Sequence changes in a minibinder against an Anaerotignum head-tail connector protein

The binder covered the C-terminal strand and tail of its target, together with adjoining helix and loop residues. The target was a head-tail connector protein from Anaerotignum, of which the sequence below may be a single domain, and the binder was a 91-residue minibinder. All structures and outcomes described here were computed, and none was measured.

Target sequence: MKISDLTIEEVKLFCRAEGEAEEDILFAAIMDAGKQFIQSQTGMSEEEIDTKADLTLAFLMLAADMYENRTYTILTSGKTPNINPAASAIINQYCRIIL

Starting binder sequence: SNSRLIAHMDVILASGRIVPFEVRQRRTSEGLDRILRPADESAVSPDELERIKADLRAMANQIMNAIREVLRTGRTVLVPGPVNLRIRPVQ

This is the structural model for those sequences.
């Protein structure tokens, strides 16, 4: 499943969130912030991250973290956030240090 | 020719000697490789280079985060560790 195939309702379900239309705006912002974060960390375009099924799992983990903590602005602030280590491990497979 | 210079990394040894490295980036089918190599390979012995590489491996996550910060902000980032690092933007 690709990130682009995920609906707001599917992301809410993963985050254990049912909501009204106002939560749709929040989840749209969370989803946009999650995509931008993965792109910034990997140097990949939106289209490129869409080809990696394990990045879809990392994206859902980021969304759950942001929803649980209401912290999506931290991902966009430019500081290195504390994120789920499993999501970080997946993301870092796509940007490696070579010695 | 498939890599580009994205940052400089000064490796500051315990002696105070500075060994300049380049940080180069290469796009691959699996994402990005960030390649750390001495700017002048003749300036370090092979034995010393291997010791530096071992220290850099131990700091790999810190180096990754510092490179990301340099690229985002354009500012120099200092990384303490078994060696001290100064990671600088390309001017």
């Amino acid at each position: 499943m690709k990130i682009s195939d995920l609906t707001i309702e599917e992301v809410k379900l993963f985050c254990r969130a049912e909501g009204e239309a106002e939560e749709d705006i929040l989840f749209a912002a969370i989803m946009d912030a999650g995509k931008q974060f993965i792109q910034s960390q990997t140097g990949m375009s939106e289209e490129e991250i869409d080809t990696k099924a394990d990045l879809t799992l990392a994206f859902l983990m980021l969304a759950a973290d942001m929803y649980e903590n209401r912290t999506y602005t931290i991902l966009t602030s430019g500081k290195t956030p504390n994120i789920n280590p499993a999501a970080s491990a997946i993301i870092n497979q796509y940007c490696r240090i070579i010695l | 020719s498939n890599s580009r210079l994205i940052a400089h990394m000064d490796v500051i040894l315990a002696s105070g000697r500075i060994v300049p490295f380049e940080v180069r980036q290469r796009r691959t089918s699996e994402g990005l490789d960030r390649i750390l190599r001495p700017a002048d390979e003749s300036a370090v012995s092979p034995d010393e280079l291997e010791r530096i590489k071992a220290d850099l491996r131990a700091m790999a996550n810190q180096i990754m985060n510092a490179i990301r910060e340099v690229l985002r902000t354009g500012r120099t980032v200092l990384v303490p560790g078994p060696v001290n690092l100064r990671i600088r933007p390309v001017q």

In the starting model, the binder's third strand paired with the target, binder L32, R34 and L36 making backbone hydrogen bonds along target Y94, R96 and I98. From the binder's helix, K53, L56 and R57 lay against the target's terminal L99, M64 rested on target C95, R96 and I97, and R68 hydrogen-bonded to target Q41 and N92. Binder R27, on the second strand, reached target G43 and E48. Each variant was made from the incumbent, meaning the best design up to that point, and compared with it. All changes were in the binder.

1. R57Y was predicted to be tolerated, with no advantage over the starting design. The arginine at this helix position had rested against target L99, and the tyrosine did likewise. An aromatic ring and the aliphatic stem of an arginine can both cover a leucine, which may explain their equivalence. The change was not kept.

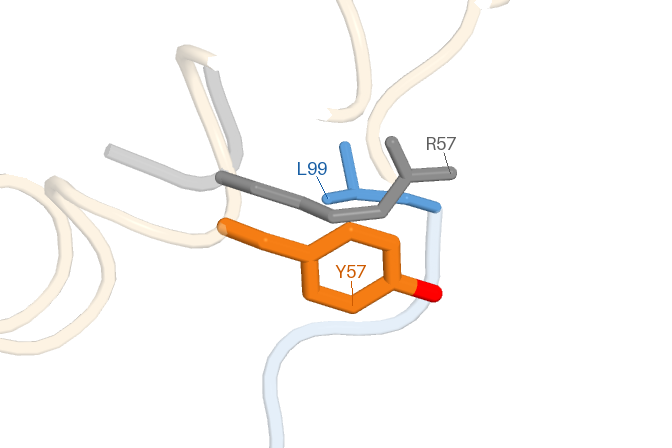
R57Y beside target L99, with the old side chain in gray, the new one in orange and the target in blue. Only one of the repeated predictions is pictured each time, with dashes for its possible hydrogen bonds; some don't hold up in repeat predictions, and the text doesn't count them.

2. N65Q was neutral in the prediction. The asparagine, on the binder's helix, had only grazed target T80, and the longer glutamine found no lasting partner. Binder R37 also lost its hydrogen bond to the backbone of target L99, at no evident cost. The starting design remained the incumbent.

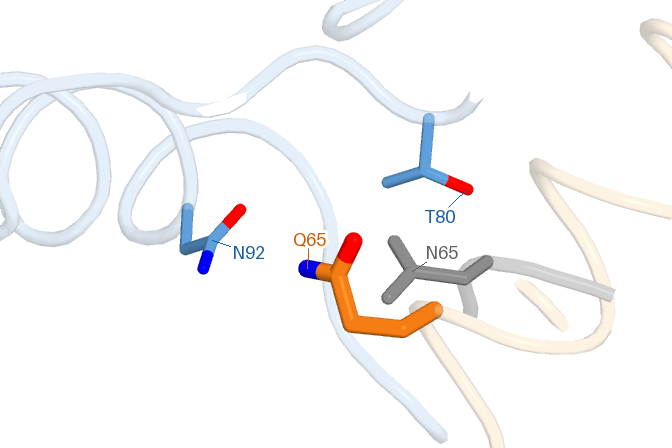
N65Q, shown with target T80 and N92.

3. R37N was predicted to be tolerated. At the end of the pairing strand, the arginine had hydrogen-bonded to the backbone of target I98 and L99 and leaned on L99, whereas the asparagine made no persistent contact. These interactions at the very end of the target chain therefore seemed to contribute little. With nothing gained, R37 stayed.

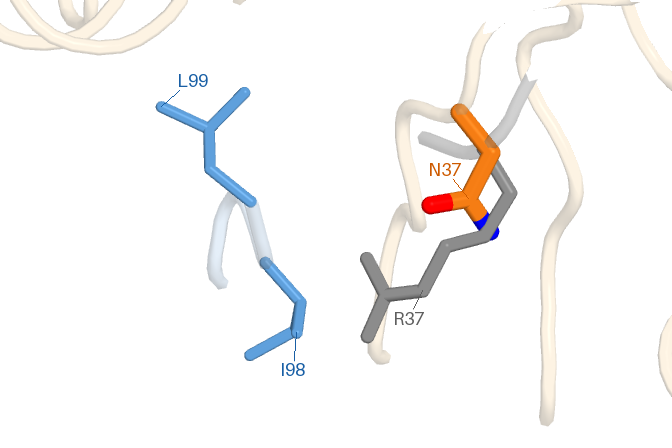
R37N near target I98 and L99.

4. L32I/P46S made no appreciable difference to the prediction and was set aside. On the pairing strand, the isoleucine preserved the leucine's backbone hydrogen bonds to target Y94 and R96 and its packing against target T42 and C95, giving up only target G43. A similar aliphatic side chain apparently served as well. Binder position 46, in the helix, had no stable contact with the target as either proline or serine.

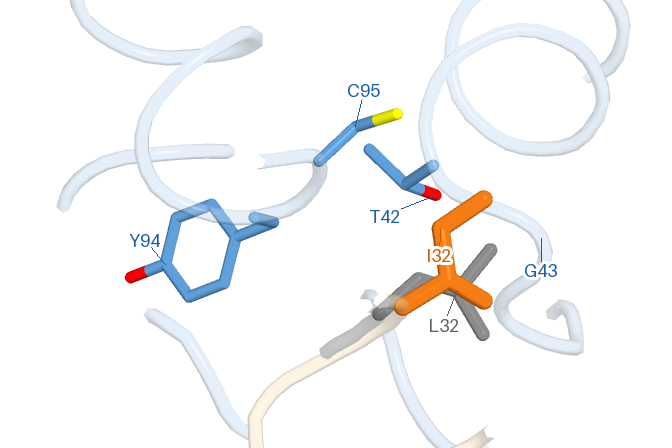
L32I among target T42, G43, Y94 and C95.

5. R27Y/N65S was predicted to be damaging. Binder R27 had donated a hydrogen bond to the backbone of target G43 and formed a salt bridge with target E48, while binder N65 only brushed target T80. The variant could not be placed reliably on the target, so its contacts were unknown. Loss of the better-connected arginine was the likelier cause, although this pair did not separate the two changes. Neither was kept.

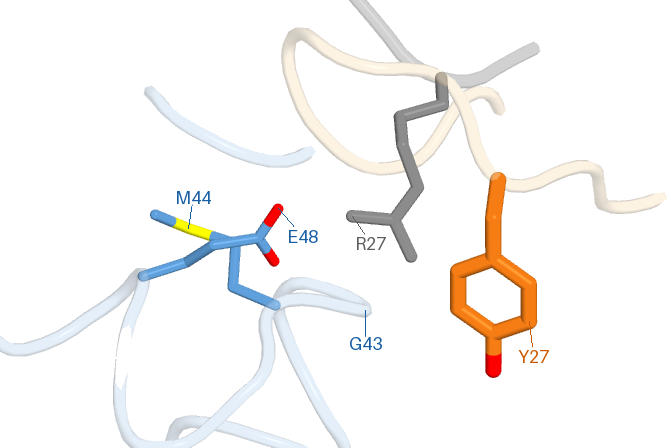
R27Y with target G43, M44 and E48.

6. R34W was predicted to be advantageous. In the middle of the pairing strand, the arginine had packed against target C95 while its backbone bonded to target R96 and I98. The tryptophan retained all of this and also reached target I97. Its broad indole ring plausibly suited the nonpolar patch of target C95 and I97 better than a charged side chain did. Elsewhere, binder E30 gained a salt bridge with target K52, and binder M64 exchanged its contact with target R96 for one with target N92. This variant became the incumbent.

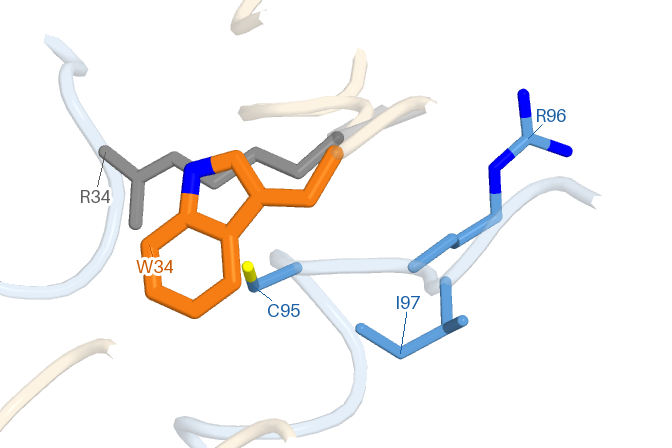
R34W alongside target C95, R96 and I97.

7. For R27L/R68F, the predicted effect was severely damaging. In the incumbent, binder R27 engaged target G43 and E48, and binder R68 lay against target Q41, hydrogen-bonding to its backbone, its side chain and target N92. No dependable arrangement of the variant complex emerged. Leucine and phenylalanine side chains cannot form such polar bonds, a likely explanation, but the damage could not be apportioned between them. Both arginines were retained.

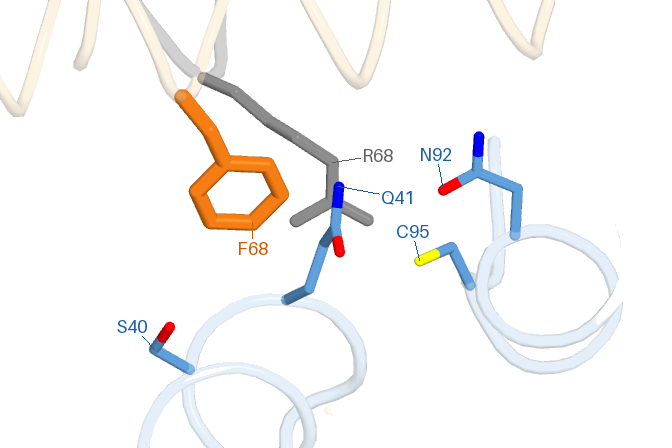
R68F with target S40, Q41, N92 and C95.

8. I67V/R68H was also predicted to be severely damaging, and was discarded. The histidine still touched and hydrogen-bonded to target Q41, but lacked the arginine's bonds to the Q41 backbone and to target N92. The valine lost the isoleucine's marginal contact with target I97. Binder E30 lost its salt bridge, and binder L32 lost its backbone bond to target Y94 and its packing against target C95. New contacts from binder A60 to target I97 and from binder N61 to target N92 did not compensate. Histidine was probably too short to bridge target Q41 and N92, though a contribution from I67V could not be excluded.

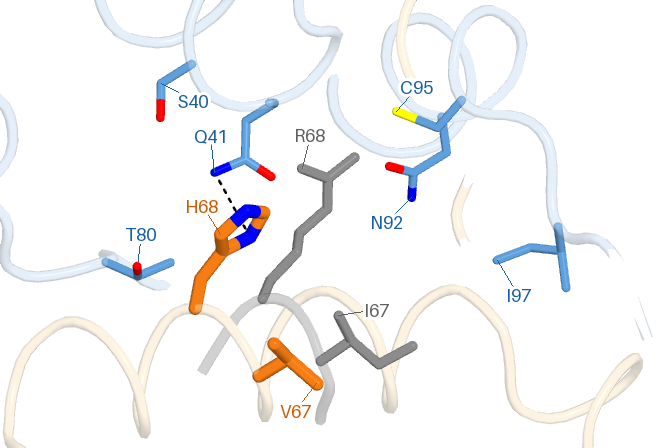
R68H and I67V with target S40, Q41, T80, N92, C95 and I97.

9. D33E was advantageous in the prediction. The aspartate, on the pairing strand, had formed a salt bridge with target R96 and rested on target I98. The glutamate kept both interactions and additionally lay against R96, suggesting that its extra methylene gave a better fit along this face of the target strand. Binder M64 ceased to contact target I97. The incumbent now carried D33E/R34W.

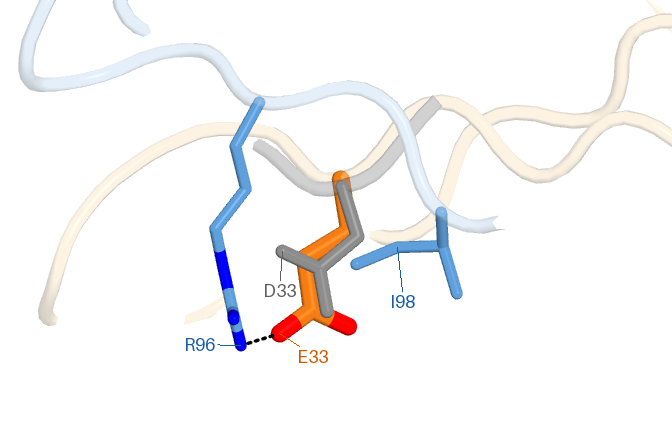
D33E beside target R96 and I98.

10. M64Y was predicted to be damaging. Like the methionine, the tyrosine packed from the helix against target N92 and C95, and it added a hydrogen bond to N92. Binder R27 regained a salt bridge with target E48 and binder I63 reached target I97, but binder W34 lost its own contact with I97. The rigid ring may have disturbed the tryptophan's packing, at a cost exceeding these gains. The incumbent was unchanged.

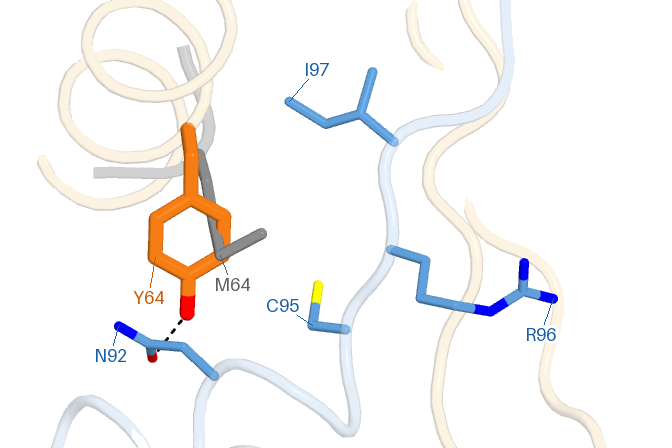
M64Y with target N92, C95, R96 and I97.

11. S29K was predicted to be neutral and was not carried forward. Serine and lysine at this binder loop position both merely skimmed target M44 and E48. The added positive charge formed no salt bridge with E48, consistent with a position at the margin of the interface.

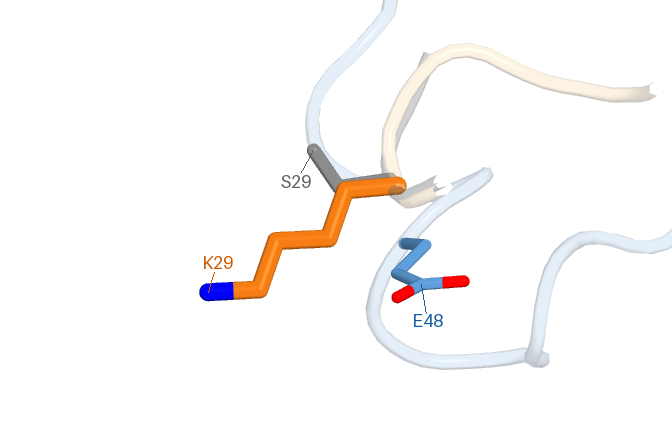
S29K near target E48.

12. R27Y, this time alone, was predicted to be severely damaging. In the incumbent, the arginine's contact was a hydrogen bond to the backbone of target G43; the tyrosine lay against G43 without making that bond. The incumbent lacked the salt bridge to target E48, so the result pointed to the backbone bond, perhaps aided by the positive charge, as the feature that packing could not replace. R27 was kept.

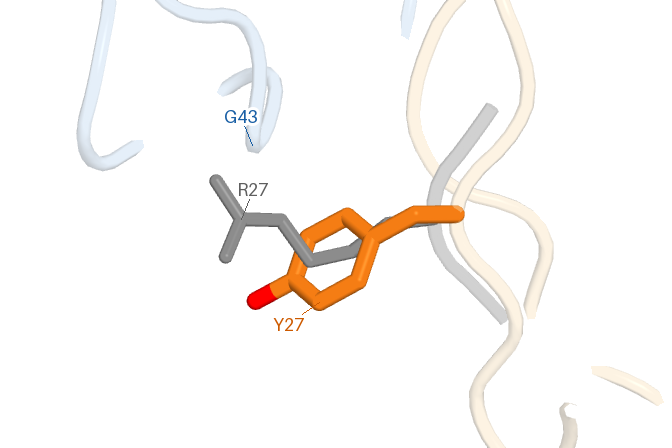
R27Y beside target G43.

13. E33R/M64R was predicted to be advantageous. On the strand, binder R33 still packed against target R96 and I98, although the glutamate's salt bridge was gone. On the helix, binder R64 preserved the methionine's packing against target N92 and C95 and added a hydrogen bond to the C95 backbone. Arginine offers a flexible stem like that of methionine with a hydrogen-bond donor at its tip, which may have suited this site, but neither change was examined alone. The salt bridge to target R96 was evidently dispensable in this combination. Both changes joined R34W in the new incumbent.

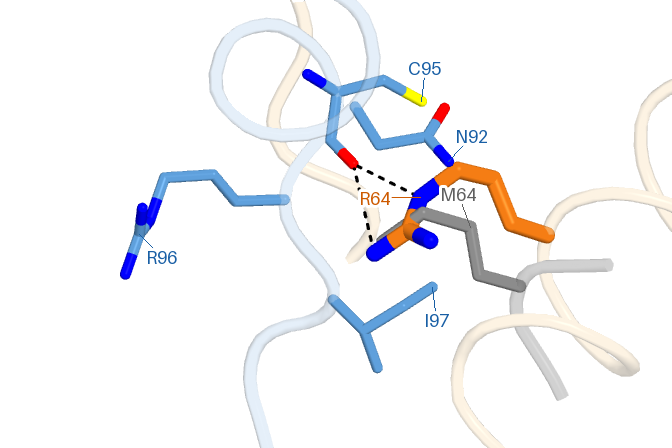
M64R with target N92, C95, R96 and I97.

14. A60L was tolerated in the prediction but brought no benefit. The alanine, on the helix, had scarcely reached target I97, whereas the leucine packed against it, as did binder I63 in this variant. Binder W34 and L36 already covered I97, so further nonpolar contact may have been redundant. A60 stayed in place.

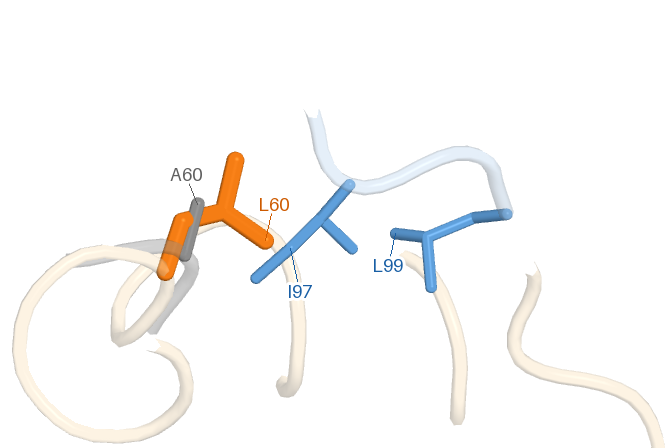
A60L near target I97 and L99.

15. The prediction for R37F/R68S was that it would be severely damaging. The variant had no trustworthy placement on the target, and its new side chains could not be assigned contacts. Binder R37 had bonded to the backbone of target I98 and L99, and binder R68 had bridged target Q41 and N92. Because R37N had been tolerated earlier, suspicion fell mainly on shortening R68 to serine, though phenylalanine at position 37 might have carried its own cost. The incumbent stood.

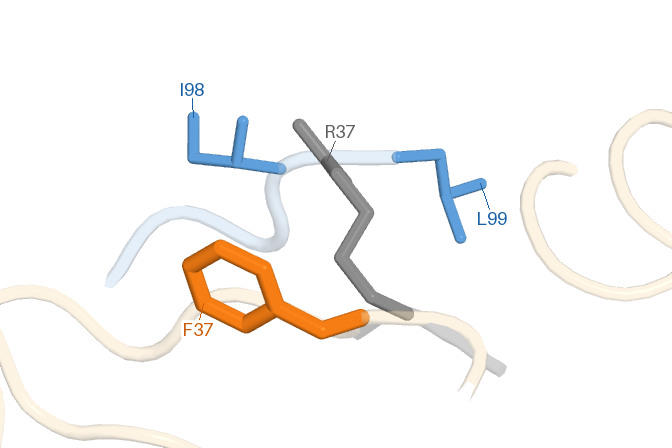
R37F with target I98 and L99, the variant being superimposed on the earlier design's pose.

16. R33V/R64M was predicted to be damaging and was not adopted. The valine, like the arginine before it, lay against target R96 and I98. The methionine kept the packing against target N92 and C95 but gave up the hydrogen bond to the C95 backbone. Binder I35 lost contact with target I98, while binder I63 gained contact with target I97. The result was consistent with a useful backbone bond from R64, but the short, branched valine could also have impaired packing along the strand.

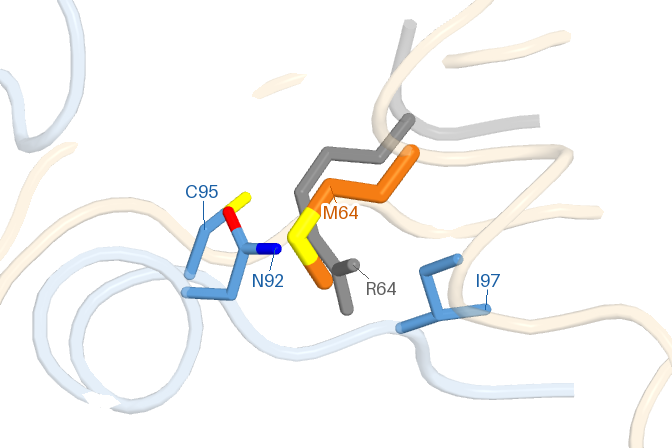
R64M with target N92, C95 and I97.

The best design overall was variant 13, which differed from the start by D33R/R34W/M64R. It was predicted to be far better than the starting design, and its interface was modelled with confidence.

Final binder sequence: SNSRLIAHMDVILASGRIVPFEVRQRRTSEGLRWILRPADESAVSPDELERIKADLRAMANQIRNAIREVLRTGRTVLVPGPVNLRIRPVQ

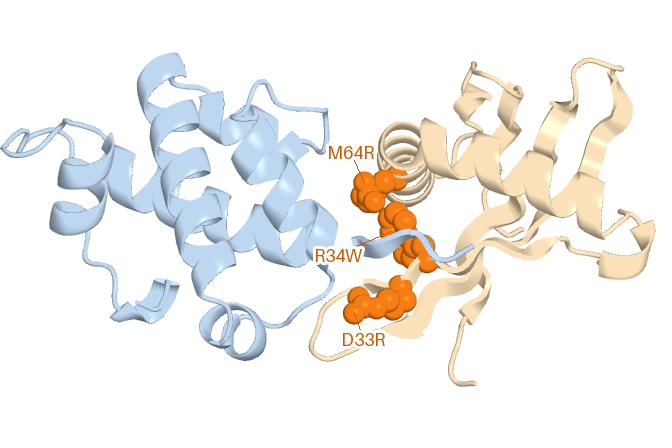
The whole final complex, with the target in pale blue, the binder in pale orange and the side chains of D33R/R34W/M64R as orange spheres.

Taken together, the predictions favored a binder that paired with the target's C-terminal strand through the backbone of positions 32, 34 and 36 and covered the side chains on both faces of that strand. Tryptophan was preferred to arginine at binder position 34, over target C95 and I97, and leucine or isoleucine served at position 32. At position 33, over target R96 and I98, glutamate was preferred to the shorter aspartate, yet a negative charge was not required: the best combination placed arginine there and at position 64, where it reached the backbone of target C95.

Beside the paired strands, the predictions favored keeping two long hydrogen-bond donors, binder R27 for the backbone of target G43 and binder R68 for target Q41 and N92. Every variant that replaced either was predicted to be damaging, although R68 was never changed alone. Tyrosine at position 64 and the V33/M64 combination were also disfavored. The changes tried at binder positions 29, 57 and 60, like R37N and N65Q, offered no predicted gain, so added contact alone was a poor guide to what this target preferred.